The target was a probable Brix domain-containing ribosomal biogenesis protein from Methanobrevibacter.

Target sequence: MLISTSRKPSQKTRKFCKVLARTTDSTSVNRGKMNMRELLLKALEVDEYNVAVVNEIKGNPSRISFYSNKGELLLTLLVGVTLENEKTNIAPSQLKMVSEVGELNVLSEILDFDLVDSAEDNYILIAKSEDSPARIQFINKFGDKLKFQINVKKIIEVSND

Starting minibinder sequence: SELEIMIDYIVDELDDIGDIEEITGDTSYEDVIRRDLKELFRQAFPDHAEEADRLIDDFFDSQ

Modelled complex:
């Protein structure tokens, strides 16, 4: 997946995109002056199909919109993020996904990961949360949970009605 | 100001929506994105939730 931002992102948002790319086997690019057409073309140039656009409020990543390579809106997440300086220790080519939240199973298709029932290490966990619809957690190749996580405040599905 | 933050966000989003509608030929995403922004601004600017809703509608209806 290609990851970029709205225009004029904060340093926190730039760091978030870089860490997200390392933890999801994705490519992060600076938005610069690119419009959406140019961003979709950039994805094809780097052999990525789906595009995520990260928007911020008050310097904090707050929304992630996922687009197909044809510009179709696939999913939108309203988010809060926990971002710490840490080594990720992820093996990108061996990533798997475990989901406890069925509405987010589509992320395995968007990110092109195998959705498995369980894993011991090197996986993305879509976890249930008591105070939000989901929490996206990252377990490294040693089985340790990263401090990096995404709190999903709202899942916004595309409707055809 | 919080109002300026809201306006800048809406303008940038409408620019991206315009590109997507041109690329896909599909205008159905406008209603989805309008709802997304209203929910986002209710969470981010709770003291201005009704003003934010009207602001979003004003910008989306004027394009």
């Amino acid at each position: 997946m290609l990851i970029s931002t709205s225009r004029k992102p904060s340093q926190k948002t730039r760091k978030f995109c870089k860490v997200l790319a390392r933890t999801t086997d994705s490519t992060s690019v600076n938005r610069g002056k690119m419009n959406m057409r140019e961003l979709l073309l950039k994805a094809l140039e780097v052999d990525e199909y789906n595009v995520a656009v990260v928007n911020e409020i008050k310097g904090n990543p707050s929304r992630i919109s996922f687009y197909s390579n044809k510009g179709e809106l696939l999913l939108t997440l309203l988010v809060g993020v926990t971002l710490e300086n840490e080594k990720t220790n992820i093996a990108p080519s061996q990533l798997k996904m475990v989901s406890e939240v069925g509405e987010l199973n589509v992320l395995s298709e968007i990110l092109d990961f195998d959705l498995v029932d369980s894993a011991e290490d090197n996986y993305i966990l879509i976890a249930k949360s008591e105070d939000s619809p989901a929490r996206i957690q990252f377990i490294n190749k040693f089985g340790d949970k990263l401090k990096f996580q995404i709190n999903v405040k709202k899942i916004i599905e595309v409707s055809n009605d | 100001s919080e109002l300026e933050i809201m306006i800048d966000y809406i303008v940038d989003e409408l620019d991206d929506i315009g590109d997507i509608e041109e690329i896909t030929g599909d205008t159905s995403y406008e209603d989805v994105i309008r709802r997304d922004l209203k929910e986002l601004f209710r969470q981010a600017f709770p003291d201005h939730a009704e003003e934010a809703d009207r602001l979003i509608d004003d910008f989306f209806d004027s394009q």

All structures and binding effects described here were computed, and none was measured.

The first mutant combined Tyr9→Trp, Asp19→Lys and Ile23→Thr, and was predicted to bind more weakly than the starting design, which remained the reference. In that design, all three residues lay in the binder's first helix: Tyr9 rested against the target's Asn55 and Ile57, Asp19 hydrogen-bonded to the backbone of Met36, and Ile23 touched Arg37. The mutant could not be placed reliably on the target. Lysine could not have accepted a hydrogen bond as aspartate did, but the loss could not be assigned to any one replacement.

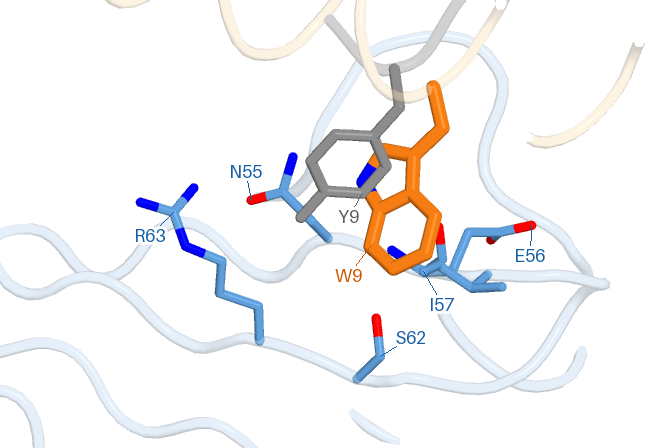
Tyr9→Trp laid onto the earlier pose near the target's Asn55, Ile57 and Arg63, with the old side chain gray, the new one orange and target residues blue. Here and below, any dashes link polar atoms that lie close in one sampled model; the text counts only contacts that most of the models share.

In the binder's second helix, Asp36→Thr reduced predicted binding. The aspartate had formed a salt bridge with the target's Arg63 while leaning against Ile156. No dependable pose emerged with threonine, whose neutral, branched side chain presumably could not stand in for that charge pairing.

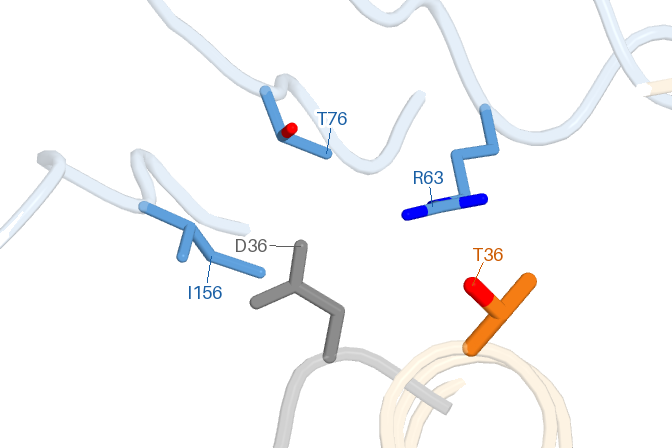
Asp36→Thr laid onto the earlier pose beside the target's Arg63, Thr76 and Ile156.

Tyr9→Glu made the binder far superior to the reference in computed binding. Glutamate kept the contact with the target's Ile57 and gave up that with Asn55, but added a hydrogen bond to the backbone of Lys58. Elsewhere, the binder's Glu13 settled against Asn55 and its Tyr29 bonded to the backbone of Ser159, while a few peripheral contacts lapsed. A carboxylate on a flexible stem is well suited to the exposed amides of a loop, and this apparently outweighed the like charge of the target's nearby Glu56. The mutant became the reference.

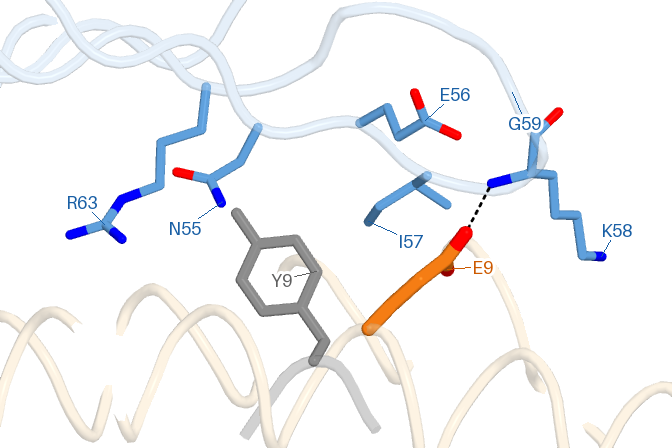
Tyr9→Glu beside the target's Glu56, Ile57, Lys58 and Gly59.

With Ile20→Ser, the binder was expected to grip the target far worse. From the first helix, isoleucine had nestled against the target's Met36 and Tyr67. A small hydroxyl side chain would cover little of this hydrophobic patch, which may explain why the mutant had no well-defined position on the target.

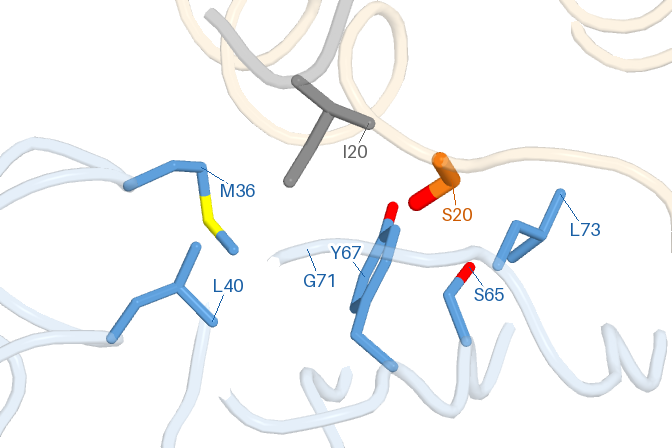
Ile20→Ser laid onto the earlier pose among the target's Met36, Leu40, Tyr67 and Leu73.

When the reversion Glu9→Tyr was paired with Ile17→Val, predicted binding went down sharply. Tyrosine touched the target's Asn55, Ile57 and Arg63, and even hydrogen-bonded to the arginine, but the bond to the Lys58 backbone was gone. The binder's Ile17 had only grazed Arg63, and valine made no lasting contact. Although valine may have contributed, the result agreed with the earlier preference for glutamate at position 9.

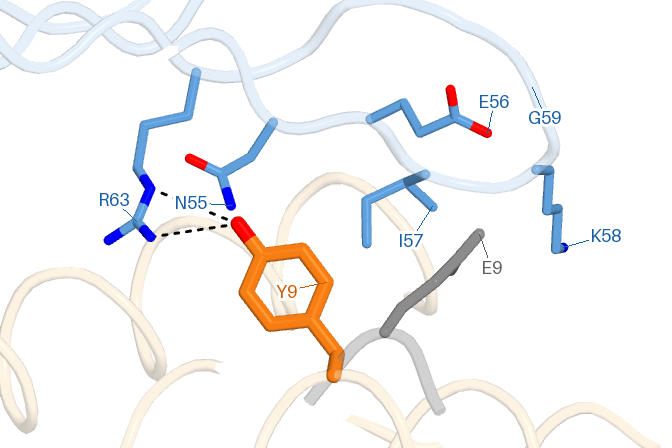
Glu9→Tyr beside the target's Asn55, Ile57, Lys58 and Arg63.

The model suggested that Ala44→Val hindered recognition of the target. Near the end of the second helix, alanine had lain against the target's Ile57, with its backbone hydrogen-bonded to Lys58. Valine touched both residues but lacked that bond, and the binder's Tyr29 also lost its bond to Ser159. The branched side chain probably kept the main chain from approaching as closely.

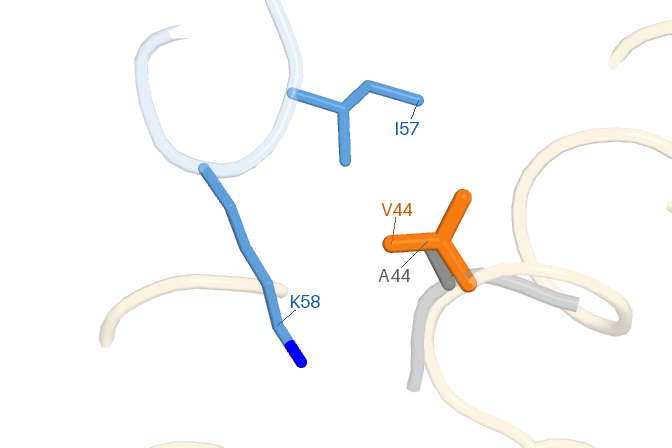
Ala44→Val next to the target's Ile57 and Lys58.

A mutant carrying Glu13→Tyr, Ile17→Trp and Phe45→Asn was predicted to show weaker binding than the reference. Tyr13 merely lay against the target's Arg63, where glutamate had formed a salt bridge, and Trp17 reached Leu73. In the loop after the second helix, Asn45 only brushed Ile57 and Lys58, which phenylalanine had covered. The new aromatic contacts apparently did not repay these losses, whose separate costs were unknown.

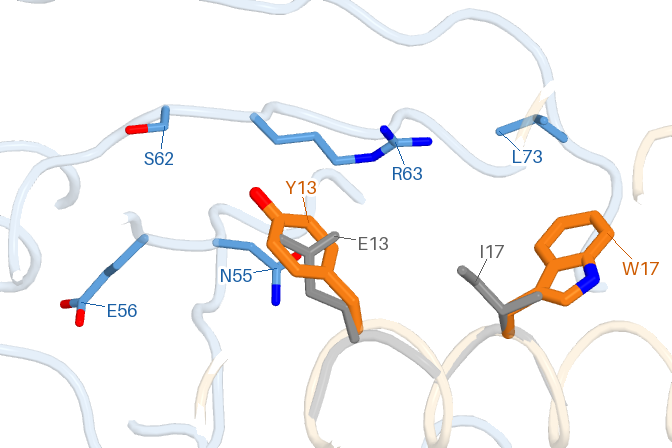
Glu13→Tyr and Ile17→Trp near the target's Asn55, Arg63 and Leu73.

In the first helix, Asp12→Asn greatly reduced computed binding and left the pose uncertain. Aspartate had touched the target's Ser6 and engaged Arg7 through both a salt bridge and a hydrogen bond to its backbone. Asparagine has nearly the same shape, so the lost charge was one possible cause. Another was the introduction of a hydrogen-bond donor where an acceptor had fitted.

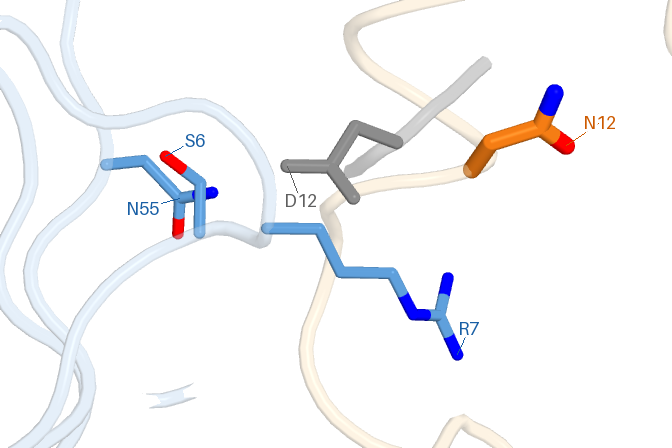
Asp12→Asn laid onto the earlier pose beside the target's Ser6, Arg7 and Asn55.

Asp12→Ala together with Tyr29→His made the binder superior in predicted binding, and both were carried forward. Alanine gave up the bonds to the target's Arg7 and lay only lightly against Ser6 and Asn55. In the second helix, His29 touched Leu73 instead of Val158 and Ser159, while the binder's Glu9 gained a hydrogen bond to the backbone of Gly59. Neither replacement could be credited alone. Charge at position 12 was evidently dispensable in this setting, so asparagine's poor showing may have reflected an ill-matched amide.

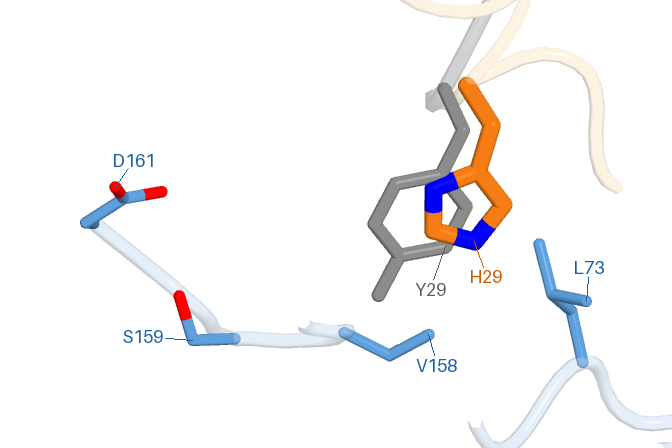
Tyr29→His near the target's Leu73, Val158 and Ser159.

With Asp15→Glu and Asp36→Tyr, the binder was modelled to grip the target much less well. Asp15 in the first helix had paired with the target's Arg7, and Asp36 in this reference with Lys154. Glu15 found no stable partner, and Tyr36 lay against Leu73. The whole binder shifted, losing the bonds from its Glu9 and Asp19 to the target's backbone. Given the earlier threonine result, removal of the acid at position 36 was the likelier cause.

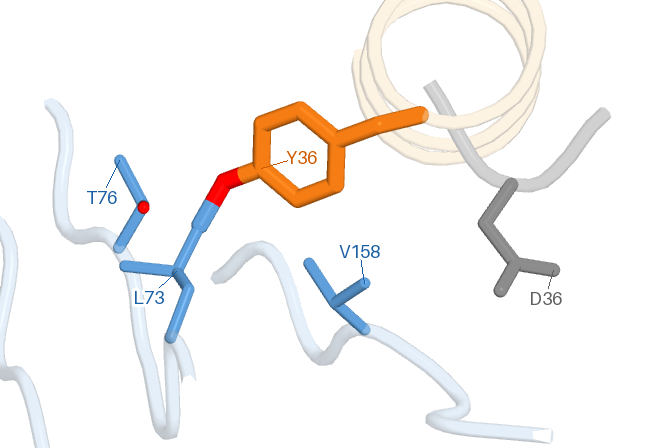
Asp36→Tyr near the target's Leu73, Thr76 and Val158, with the old binder laid onto the new pose.

On introducing Glu13→Gln, Asp19→Asn and Phe45→Leu, computed binding fell steeply. Locally, little seemed lost: Gln13 hydrogen-bonded to the target's Arg63 in place of the salt bridge, Asn19 bonded to the backbones of Met36 and Arg37, and Leu45 still touched Lys58. However, the binder's Glu9 lost its bond to Gly59, Asp15 its salt bridge to Arg7, and Ala44 its bond to Lys58. Neutralizing acids that faced a basic surface may have loosened the interface as a whole.

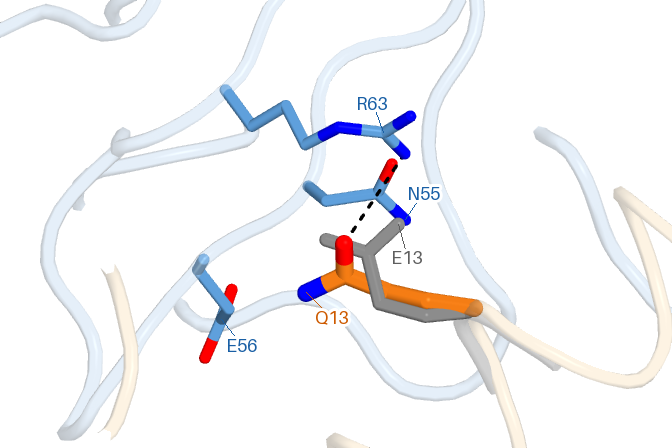
Glu13→Gln beside the target's Asn55, Glu56 and Arg63.

Modelling suggested that Ala12→Asn with Asp16→Lys severely hindered recognition, and no trustworthy complex resulted. From the first helix, Asp16 had formed a salt bridge with the target's Arg31 and touched Met36. Lysine would have set a positive charge against that arginine. Asparagine at position 12 had already fared badly by itself, so either replacement might have sufficed.

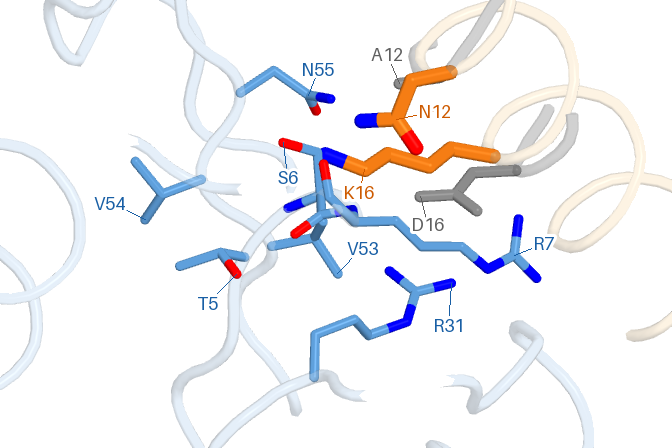
Asp16→Lys and Ala12→Asn laid onto the earlier pose near the target's Ser6, Arg7, Arg31 and Asn55.

The mutant with Asp16→Ser and Asp36→Lys was expected to show far weaker binding than the reference. Its position on the target was unresolved. The replacements removed an acid from each helix, one paired with the target's Arg31 and the other with Lys154. Serine could not supply the charge and lysine reversed it, so both helices probably lost an electrostatic anchor.

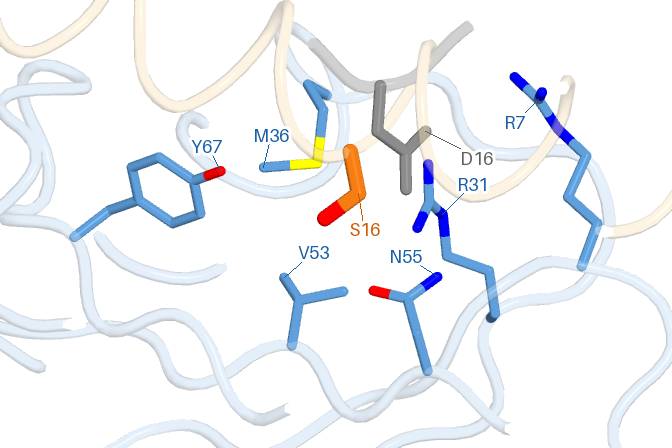
Asp16→Ser laid onto the earlier pose near the target's Arg7, Arg31 and Met36.

In the second helix, Leu40→Thr boosted predicted binding, and this mutant became the reference. Leucine had by then made only glancing contact with the target's Arg63 and Leu78. Threonine rested against Ile57 and hydrogen-bonded to Arg63, and the binder's Asp36 regained its salt bridge to that arginine. With both a methyl and a hydroxyl group, threonine seemed well matched to a site where nonpolar and charged surfaces met.

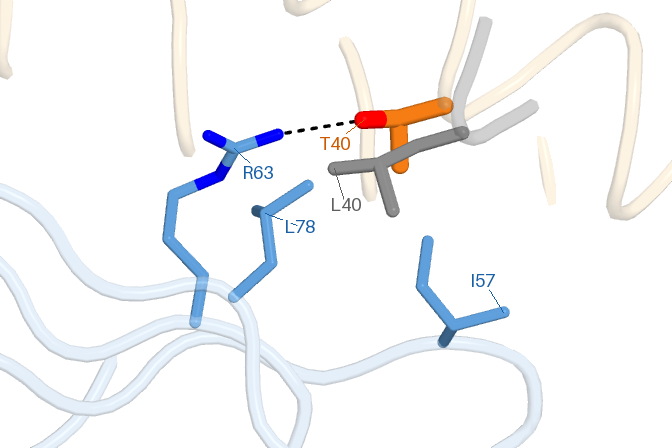
Leu40→Thr among the target's Ile57, Arg63 and Leu78.

Glu13→Pro, Glu39→Pro and Phe41→Met together left the binder on par with the reference in computed binding, and were not retained. Pro13 still touched the target's Asn55 but lost the salt bridge to Arg63, Pro39 abandoned the one to Lys154, and Met41 took over phenylalanine's contact with Ile57. A new salt bridge between the binder's Asp8 and the target's Lys8 may have compensated. Proline usually disrupts helices, and the contacts did not fully explain this tolerance, but neither glutamate appeared indispensable.

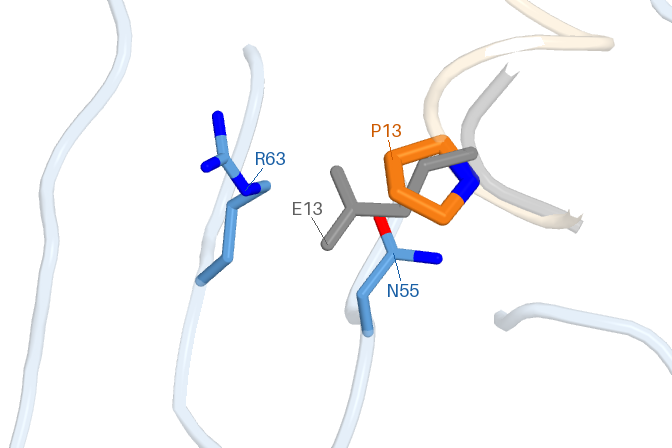
Glu13→Pro beside the target's Asn55 and Arg63.

With Asp15→Glu, Val32→Met and Phe41→Tyr, the binder was predicted to grip the target better, and all three were adopted. Asp15 had been only just within reach of the target's Arg7, whereas the longer glutamate formed a salt bridge. In the second helix, methionine extended across Ile156 and Val158, where valine had scarcely reached Ile156. Tyr41 made lighter contact with Ile57 than phenylalanine had. Added reach at positions 15 and 32 was a plausible explanation, though no replacement was tested alone.

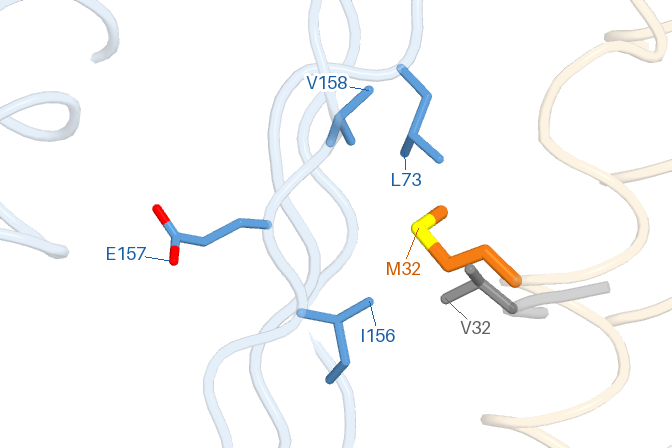
Val32→Met near the target's Leu73, Ile156 and Val158.

With Glu9→Tyr and His29→Asn, modelled binding dropped greatly, and no credible pose remained. Glu9 had been hydrogen-bonded to the backbones of the target's Lys58 and Gly59, and His29 had lain against Val158. Asparagine's share was unknown, but tyrosine at position 9 again accompanied a large loss, consistent with that loop favoring a carboxylate.

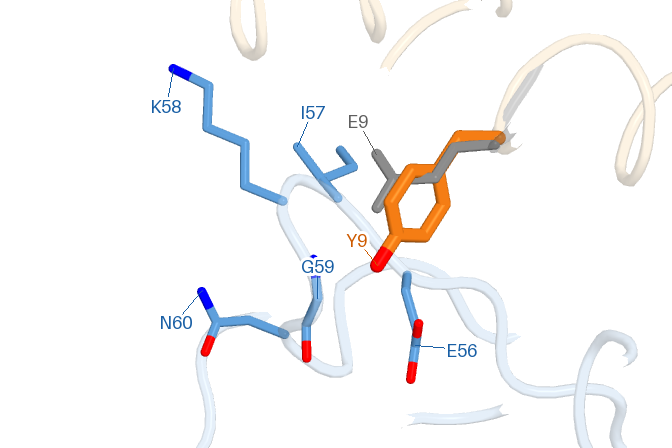
Glu9→Tyr laid onto the earlier pose beside the target's Ile57, Lys58 and Gly59.

The calculations suggested that Phe45→Ile did not appreciably affect recognition, and the reference was kept. Isoleucine covered the target's Ile57 and Lys58 much as phenylalanine had. The binder's Tyr41 moved closer to Ile57, while its Ala44 lost the backbone bond to Lys58. Hydrophobic bulk apparently served here without an aromatic ring.

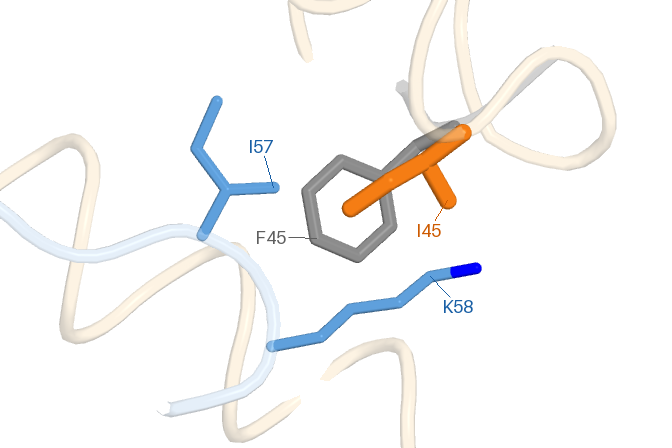
Phe45→Ile against the target's Ile57 and Lys58.

A mutant bearing Asp16→Ile, Asp19→Arg and Tyr41→Gln was predicted to bind far more weakly than the reference. It could not be positioned with any certainty. Isoleucine removed the charge that had paired with the target's Arg31, and arginine replaced the acid bonded to the Met36 backbone, bringing positive charge close to Arg37. Tyr41 had made only faint contacts, so the first-helix replacements were the more probable cause.

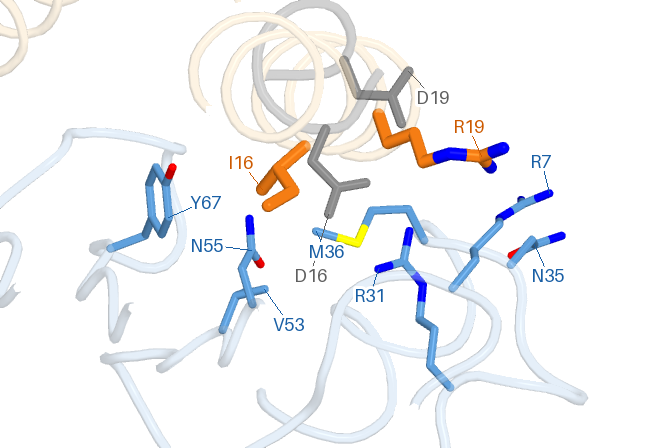
Asp16→Ile and Asp19→Arg laid onto the earlier pose near the target's Arg31, Asn35 and Met36.

The best design overall carried Tyr9→Glu, Asp12→Ala, Asp15→Glu, Tyr29→His, Val32→Met, Leu40→Thr and Phe41→Tyr. Its predicted binding was far better than that of the starting design, and its interface was modelled with confidence.

Final sequence: SELEIMIDEIVAELEDIGDIEEITGDTSHEDMIRRDLKETYRQAFPDHAEEADRLIDDFFDSQ

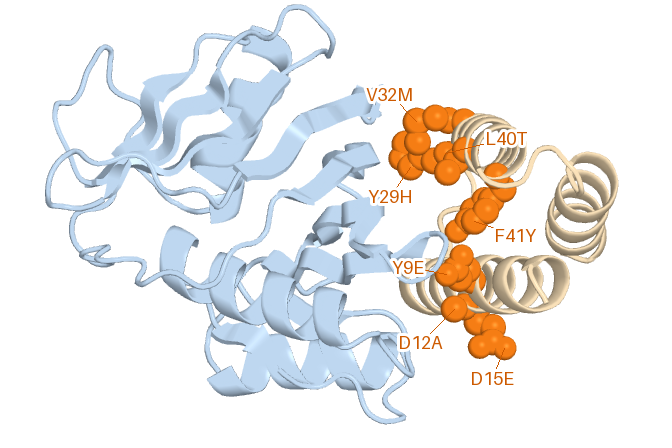
The whole final complex, with the target pale blue, the binder pale orange and side chains that differ from the start as orange spheres.

The predictions favored a binder that met this target's basic residues and exposed backbone with acids. Glutamate at binder position 9, facing the Lys58 and Gly59 backbone, gave the clearest gain. Asp16 paired with the target's Arg31, Asp19 with the Met36 backbone, and Asp36 with Arg63 and Lys154. Every mutant that replaced one of these aspartates fared worse, although only position 36 was tested alone. Thr40 added a favorable hydrogen bond to Arg63, and Glu15 reached Arg7, while the acids at 13 and 39 seemed more negotiable.

Among nonpolar contacts, the predictions favored isoleucine at binder position 20 against the target's Met36 and Tyr67, a small alanine at 44, and phenylalanine or isoleucine at 45 over Ile57 and Lys58. Methionine at 32, spanning Ile156 and Val158, also belonged to an improved combination. They argued against tyrosine at 9, asparagine at 12, serine at 20, valine at 44, and neutral or positive side chains at 16, 19 and 36.